The target is the hybrid cluster protein-associated redox disulfide domain protein from Ferrovibrio sp.

Target sequence: MTIGLDDIVDDVLRRQPATFRTFLDYKMRCIGCPIARFHTIGEACRAHHVEPTAFLAALRAVEADQASD

Starting antibody Fv, with heavy (HC) and light (LC) variable domains each numbered sequentially: VH: QVQLQQSGAELVKPGASVKLSCKASGYTFTYYVIQWVKQRPGQGLEWIGEIDPDYGKINYNQKFKGKATLTVDTSSSTAYMQLSSLTSEDSAVYYCANQRAYSDYWGQGTTLTVSS VL: DVVMTQTPLSLPVSLGDQASISCRSSQSLLYEDVVTILHWYLQKPGQSPKLLIYKASNRASGVPDRFSGSGSGTDFTLKISRVEAEDLGVYFCSQALQYPLTFGGGTKLEIK

Folding the sequences together gives this model.
């Protein structure tokens, strides 16, 4: 799967648990709240003032590393 | 075709405990939290709490701490809620639910009647 | 806890009428100026609740366009442009911004 801005935060964390560290590194504190099930990666970036291109690249790098088996 | 199938109606005496079940099918059980909701006759909805089937992490409404205990059995894709020290205030319909961003799924409800 | 207050408690209508239901929260449901975590549910007679509107204004899958949600901050409205028999039941607003999740007291839409 390819992570995009319209994916729900919690869905990404559940299907690709290795991304949890990336969310923490970018100080995305929404991951411990009920809103993680209701807002997208794009909404989280806006809420936390995170540049979305860099964040997506970081998430996708984790995704690619997990898939290279 | 996500389904949450709840256990049947219960008639119990005050002071007893009861364990209600919610069997999930049609999706990967560990992907979504299971929420429990109380509805007394003619009244609104109260959120009891939720359990994350992946790790068993629980968030309780403080009002229900000590009353409700949430558990899961991932091998059977079943969530449970035990209600203890039952009183007439516990008589209600109890729902399990699977809330998602764009849709939701609810069990059919279990009616609990606490009567002497 | 976030208190959700709905009005009216009962809303009698004739089929084809426009209906409007109000929900107020005790604190803002706007997350970081980006998204409003307010949902509406419909519970038809004898059925479980079902999601109708999510994030204040978005219709859930299969919900007809006669339903619309609006509002921000603490003040929210659900409108039905032309009530049909299948719309009868109890409407609940809810917030999922923070624990515990809370619901409004409900508004019963019924035929007068």
């Amino acid at each position: 799967m390819t992570i995009g801005l319209d994916d729900i935060v919690d869905d990404v964390l559940r299907r690709q648990p290795a991304t949890f560290r990336t969310f923490l590194d970018y100080k995305m504190r929404c991951i411990g709240c009920p809103i993680a099930r209701f807002h997208t990666i794009g909404e989280a970036c806006r809420a936390h003032h995170v540049e979305p291109t860099a964040f997506l690249a970081a998430l996708r790098a984790v995704e690619a590393d997990q898939a290279s088996d | 075709q996500v389904q949450l199938q709840q256990s049947g109606a219960e008639l119990v005496k005050p002071g007893a405990s009861v364990k209600l079940s919610c069997k999930a099918s049609g999706y990967t059980f560990t992907y979504y939290v299971i929420q429990w909701v109380k509805q007394r006759p003619g009244q609104g909805l109260e959120w009891i709490g939720e359990i994350d089937p992946d790790y068993g992490k629980i968030n309780y409404n403080q009002k229900f701490k000590g009353k409700a205990t949430l558990t899961v059995d991932t091998s059977s894709s079943t969530a449970y809620m035990q209600l203890s020290s039952l009183t007439s205030e516990d008589s209600a319909v109890y729902y399990c639910a699977n809330q998602r961003a764009y849709s939701d799924y609810w069990g059919q409800g279990t009616t609990l009647t606490v009567s002497s | 806890d976030v208190v959700m207050t709905q009005t009216p408690l009962s809303l009698p209508v004739s089929l084809g009428d426009q209906a409007s239901i109000s929900c107020r929260s005790s604190q803002s449901l706007l997350y970081e100026d980006v998204v409003t975590i307010l949902h509406w549910y419909l519970q038809k007679p004898g059925q479980s609740p079902k999601l109708l509107i999510y994030k204040a204004s978005n219709r859930a899958s299969g919900v007809p366009d006669r339903f619309s949600g609006s509002g921000s901050g603490t003040d929210f409205t659900l409108k039905i442009s032309r009530v049909e028999a299948e719309d009868l039941g109890v409407y609940f607003c809810s917030q999922a911004l923070q624990y515990p999740l809370t619901f409004g007291g409900g508004t019963k839409l019924e035929i007068k």

Every structure here, and the effect of every edit, is computed rather than measured.

## Trial 1

HC Y31 hydrogen-bonds through its backbone to target R14 and rests against R15, while HC Y32 grazes target D11 and R14. In what direction, if any, does HC Y31R + Y32H move predicted binding?

Upward, and this becomes the working design. HC R31 lies against both target arginines, though the hydrogen bond is gone, and HC H32 remains peripheral. Light-chain contacts also shift, so the gain may reflect a resettling of the whole interface.

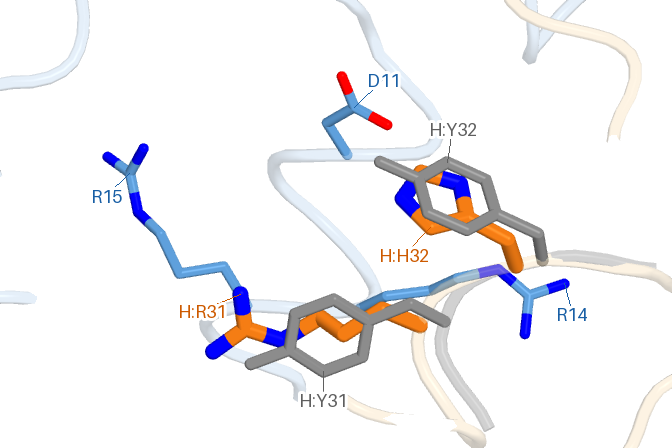
HC Y31R + Y32H beside target D11, R14 and R15, with old side chains gray, new ones orange and target residues blue. Dashes in these pictures mark polar contacts in a single prediction; the description keeps to bonds found in a majority of the models.

## Trial 2

HC Y55 brushes target R14; LC E32 pairs with target R29 and touches A47. Is complex formation predicted to be favored or disfavored by HC Y55L + LC E32D?

Neither, so the working design stays. HC L55 has no lasting contact, and the shorter LC D32 trades the salt bridge for a hydrogen bond to target H48. Losses and gains may cancel.

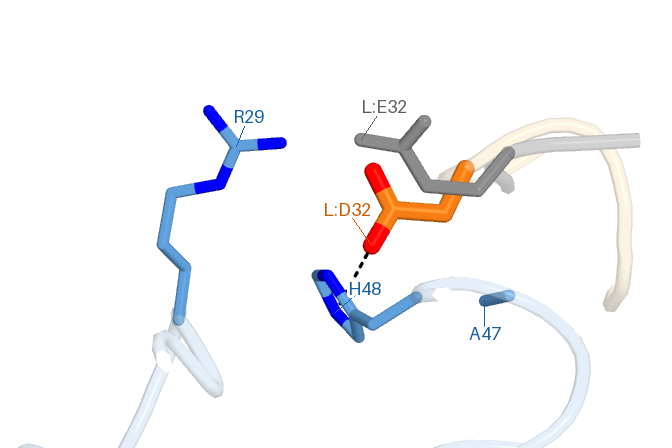
LC E32D with target R29, A47 and H48.

## Trial 3

HC R100 lightly touches target R37 and F38. Does HC R100K strengthen, weaken or preserve predicted binding?

It weakens it, by this estimate, and is dropped. The lysine forms salt bridges with target D10 and D11, but HC R31 leaves target R14 and R15, and HC Y102 loses its hydrogen bond to the target D6 backbone. The new pairing may cost more than it returns.

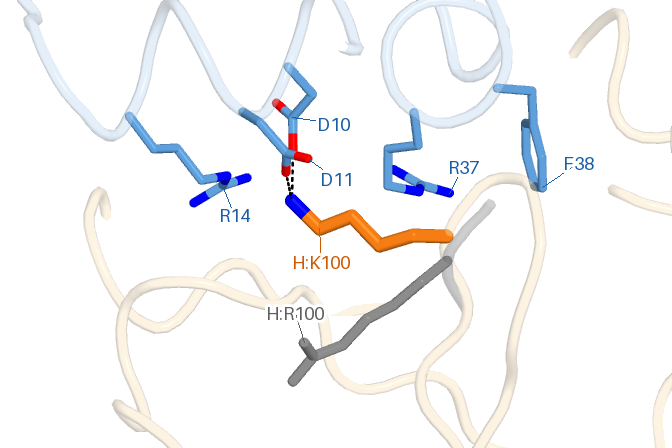
HC R100K with target D10, D11, R14, R37 and F38.

## Trial 4

LC Y31 sits against target C30, I35 and H39, LC I37 against target I35, and LC Y99 against target P34. Does LC Y31F + I37M + Y99Q leave the modelled target bound more firmly?

No, less firmly, and the edits are discarded. LC F31 loses target C30, LC M37 moves to target F38, and LC Q99 keeps target P34. LC H39 and Y54 both leave target F38, suggesting disturbed packing around that ring.

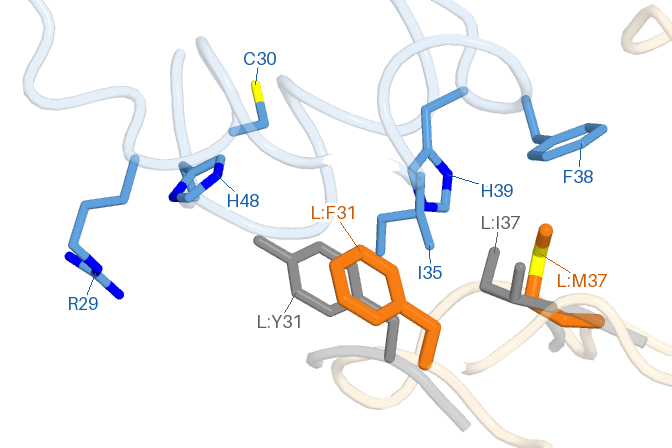
LC Y31F + I37M with target R29, C30, I35, F38, H39 and H48.

## Trial 5

HC R31 contacts target R14 and R15, LC V35 target E43, and LC Y99 target P34. Is binding expected to be better or worse after HC R31Y + LC V35D + LC Y99L?

Far worse, apparently, so nothing is kept. The predicted complex is too uncertain to read contacts from. An aspartate beside target E43 could be repelled, but that is only a guess.

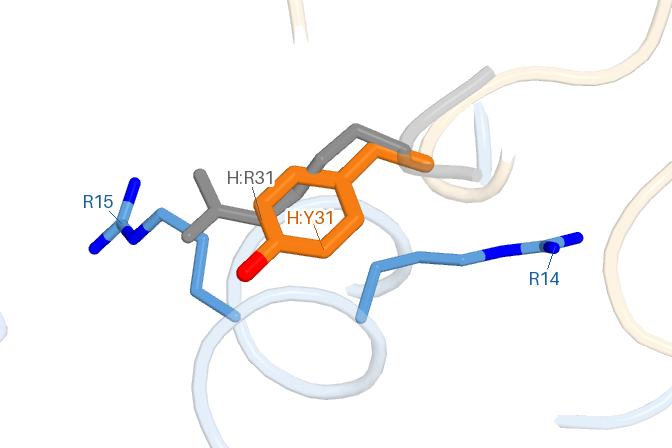
HC R31Y with target R14 and R15.

## Trial 6

HC Y55 grazes target R14, HC Q99 rests on target F38, and HC R100 skims target R37 and F38. Is it correct that HC Y55F + Q99M + R100K outperforms the working design in predicted binding?

Correct, and all three edits carry forward. The new side chains touch the target only lightly, but HC A101 gains a backbone-to-backbone hydrogen bond with target R37, and LC Y31 regains one to target H48. Both bonds also appeared with HC R100K alone, yet this time HC R31 and Y102 keep their contacts. The lysine's effect seems to depend on its neighbors.

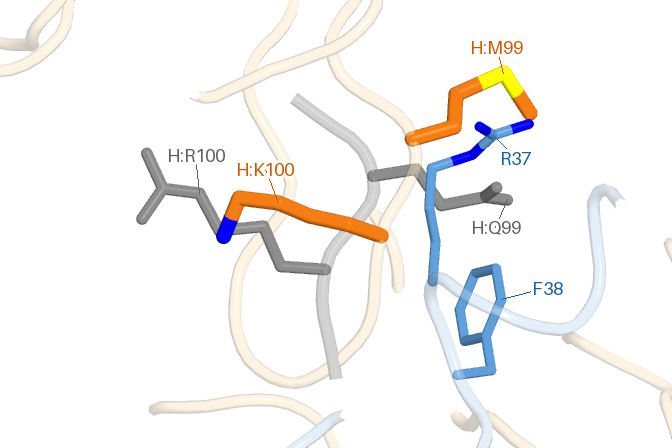
HC Q99M + R100K with target R37 and F38.

## Trial 7

HC D54, in CDR-H2, just reaches target R14. Which way, if any, does HC D54L move predicted binding?

Upward, and it joins the working design. Leucine settles against target R14 and P17, and neighboring HC F55 now meets target L13. Proline, leucine and the stem of an arginine offer a nonpolar surface, which probably suits leucine better than a loosely placed charge.

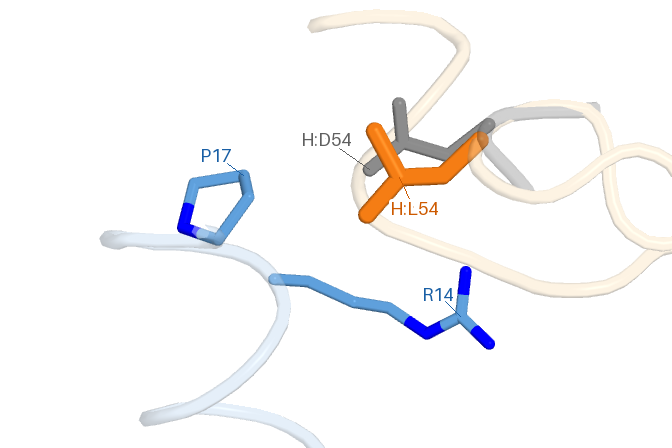
HC D54L with target R14 and P17.

## Trial 8

HC Q35 lies at the edge of target R37, and LC Y99 covers target P34. Do the predictions favor or disfavor complex formation with HC Q35R + LC Y99R?

They strongly disfavor it, and both edits are dropped. LC R99 still meets target P34, but HC R35 presses a positive charge against target R37. Repulsion is a likely cause, and contacts with target L13, P17 and D6 also disappear.

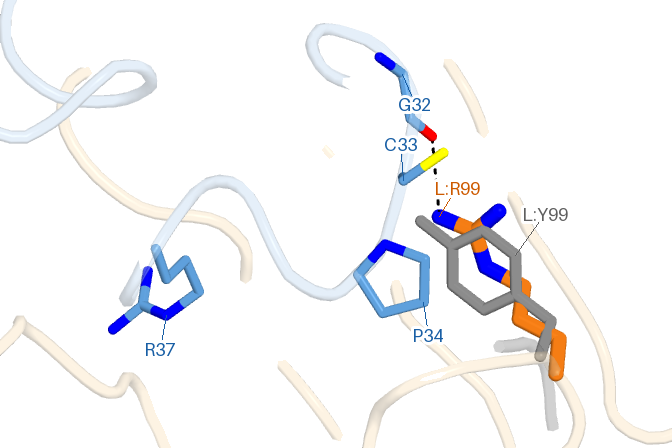
LC Y99R with target G32, C33, P34 and R37.

## Trial 9

HC D52 forms a salt bridge with target R14; LC V34 nestles among target E43, R46 and A47. What is the best estimate of how HC D52R + LC V34N affects binding?

It greatly weakens it, by this estimate, and the working design stands. No reliable binding arrangement emerges. Reversing the charge facing target R14 is a plausible cause, though the polar asparagine may contribute.

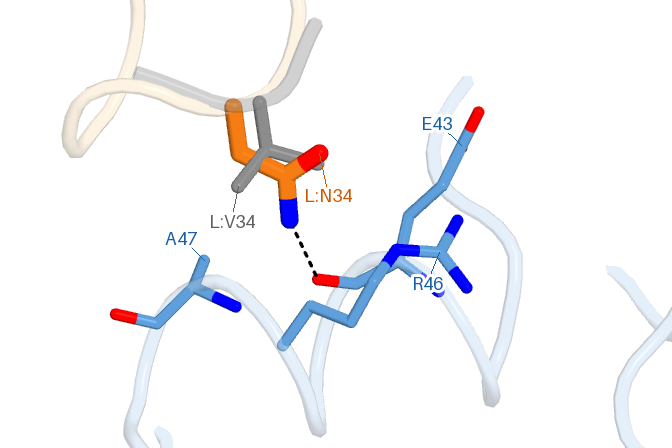
LC V34N with target E43, R46 and A47.

## Trial 10

LC L101, in CDR-L3, leans on target P34. With LC L101R, is the target predicted to be held more firmly?

No, less firmly, so leucine stays. Arginine leaves target P34 and only brushes F38. A long, charged side chain probably makes a poor cover for the nonpolar proline ring.

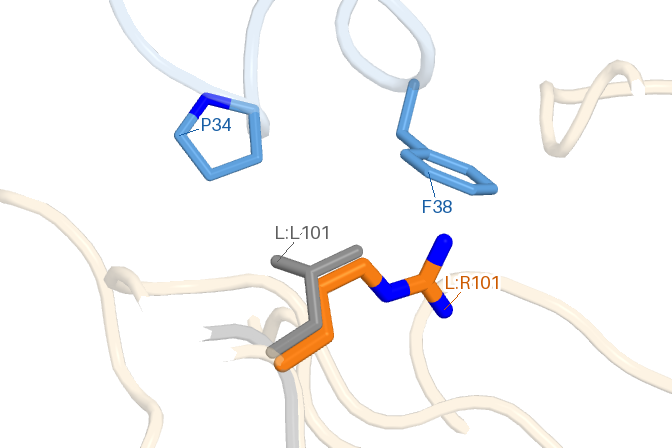
LC L101R with target P34 and F38.

## Trial 11

HC R31 lies along target R14 and R15, and LC Y99 against target P34. Would the modelled antibody bind better or worse after HC R31Y + LC Y99E?

Worse, apparently, and neither edit is retained. Both new residues keep the same partners, so the contacts do not explain the decline.

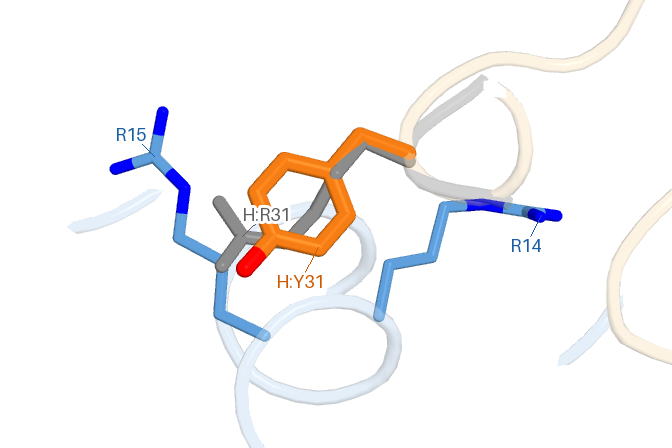
HC R31Y with target R14 and R15.

## Trial 12

HC E50 pairs with target R37. LC Y31 touches target I35, H39 and A47 and hydrogen-bonds to H48. LC K55 pairs with target E43, touches F38 and bonds to its backbone. Does HC E50D + LC Y31L + LC K55T outperform the working design in computed binding?

It underperforms and is set aside. HC D50 keeps its salt bridge, but LC L31 retains only target I35, and LC T55 touches F38 without either polar bond. The shorter light-chain residues probably sacrifice too much reach.

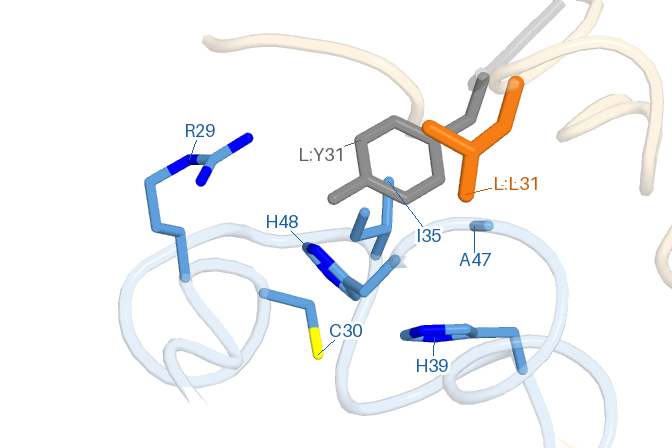
LC Y31L with target R29, C30, I35, H39, A47 and H48.

## Trial 13

HC R31 meets target R14 and R15, and LC V34 meets target E43, R46 and A47. In what direction, if any, does HC R31Y + LC V34Y shift predicted binding?

Downward, so the working design is unchanged. HC Y31 keeps both partners, while LC Y34 gains a hydrogen bond to target R46 but loses A47. The ring may be too bulky, although the heavy-chain reversion could equally be responsible.

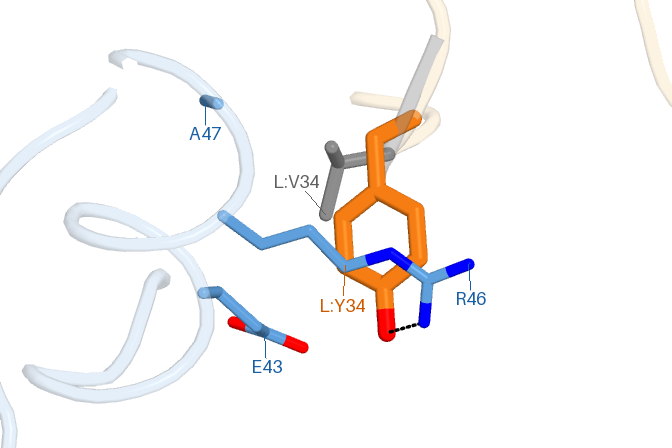
LC V34Y with target E43, R46 and A47.

## Trial 14

HC L54 spans target R14 and P17, and LC Y31 reaches target I35, H39, A47 and H48. Is the modelled complex favored or disfavored by HC L54F + LC Y31L?

Heavily disfavored, and the pair is rejected. HC F54 keeps only target P17, HC F55 leaves target L13, and LC L31 loses target A47 and H48. Loosening two separate patches may explain the size of the drop.

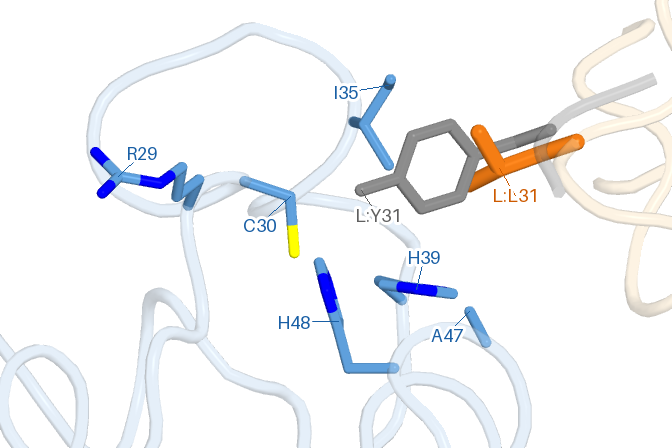
LC Y31L with target R29, C30, I35, H39, A47 and H48.

## Trial 15

LC V34 sits against helical target residues E43, R46 and A47. Is LC V34I expected to strengthen, weaken or preserve binding?

It preserves it, by this estimate, and valine remains. Isoleucine keeps all three partners, suggesting room for an extra carbon but little reward for it.

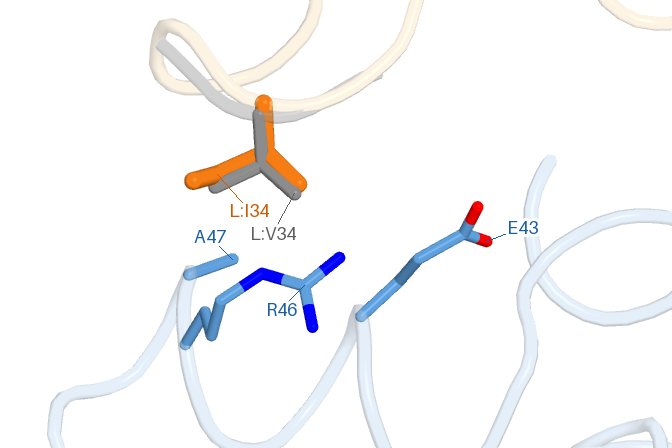
LC V34I with target E43, R46 and A47.

## Trial 16

HC L54 contacts target R14 and P17. HC A101 touches target I8 and F38 and shares a backbone hydrogen bond with R37. LC I37 meets target I35. Does HC L54D + HC A101I + LC I37A give a firmer predicted hold?

No, a much looser one, and none is kept. HC D54 only grazes target R14, undoing the earlier gain. HC I101 retains only target F38, and LC A37 has no stable contact. Isoleucine may crowd CDR-H3 out of place, since HC K100 swings toward target D10 and D11, as in trial 3.

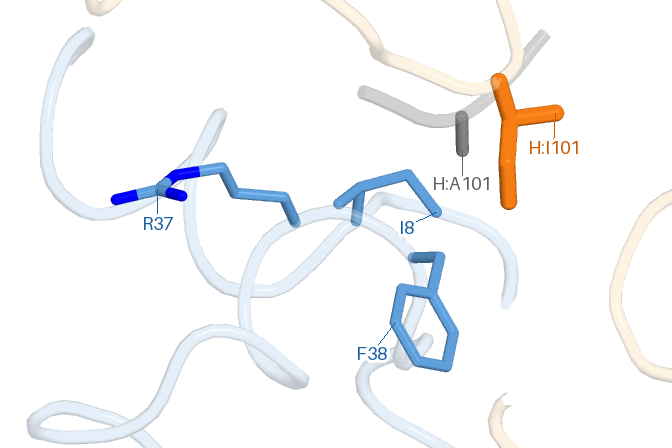
HC A101I with target I8, R37 and F38.

## Trial 17

HC D52 pairs with target R14, and framework residue LC Y54 rests on target F38. Is predicted binding better or worse after HC D52M + LC Y54R?

Much worse, apparently, so both are discarded. HC M52 touches target R14 without a salt bridge, and LC R54 makes no lasting contact. HC T30 and L54 also lose their partners, suggesting that the aspartate helps organize this patch.

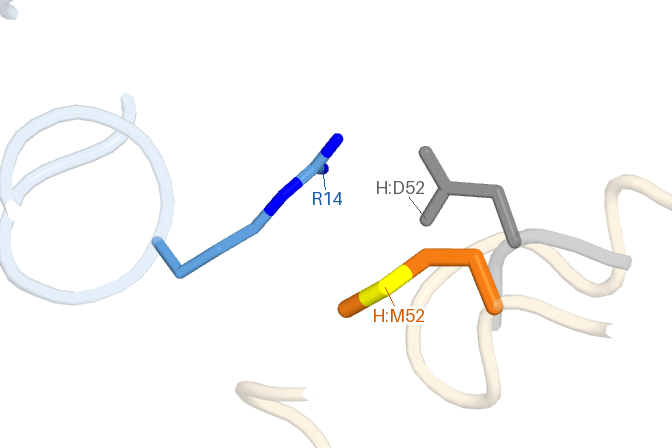
HC D52M with target R14.

## What the target asks of a binder

The best design comes from trial 7 and carries HC Y31R + Y32H + D54L + Y55F + Q99M + R100K. Its interface is confidently modelled, and it is predicted to bind far better than the starting antibody.

Final sequence: VH: QVQLQQSGAELVKPGASVKLSCKASGYTFTRHVIQWVKQRPGQGLEWIGEIDPLFGKINYNQKFKGKATLTVDTSSSTAYMQLSSLTSEDSAVYYCANMKAYSDYWGQGTTLTVSS VL: DVVMTQTPLSLPVSLGDQASISCRSSQSLLYEDVVTILHWYLQKPGQSPKLLIYKASNRASGVPDRFSGSGSGTDFTLKISRVEAEDLGVYFCSQALQYPLTFGGGTKLEIK

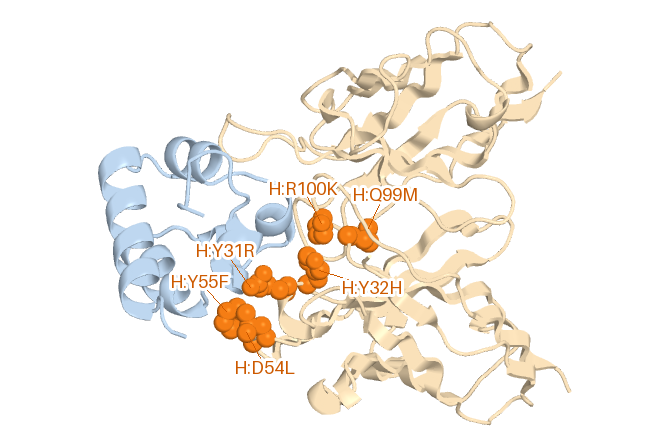
The whole final complex, with the target pale blue, the binder pale orange and side chains that differ from the start as orange spheres.

The predictions favor acidic partners for two target arginines: HC D52 for R14 and HC E50 for R37. Nearby, they favor nonpolar HC L54 and F55 over target P17, L13 and F20, and a small HC A101 beside target I8, R37 and F38. Every variant restoring tyrosine in place of HC R31 fares worse, though always alongside other edits.

On the light chain, they favor Y31 reaching target H48, K55 pairing with target E43, Y54 against target F38, I37 against target I35, and L101 and Y99 over target P34. Valine or isoleucine serves at LC 34.

The predictions discourage new positive charge at HC 35, HC 52 or LC 101, and shortening the light-chain residues that make polar bonds to target H48 and E43. The clearest evidence comes from single edits, which favor leucine at both HC 54 and LC 101; most other preferences are inferred from edits made together.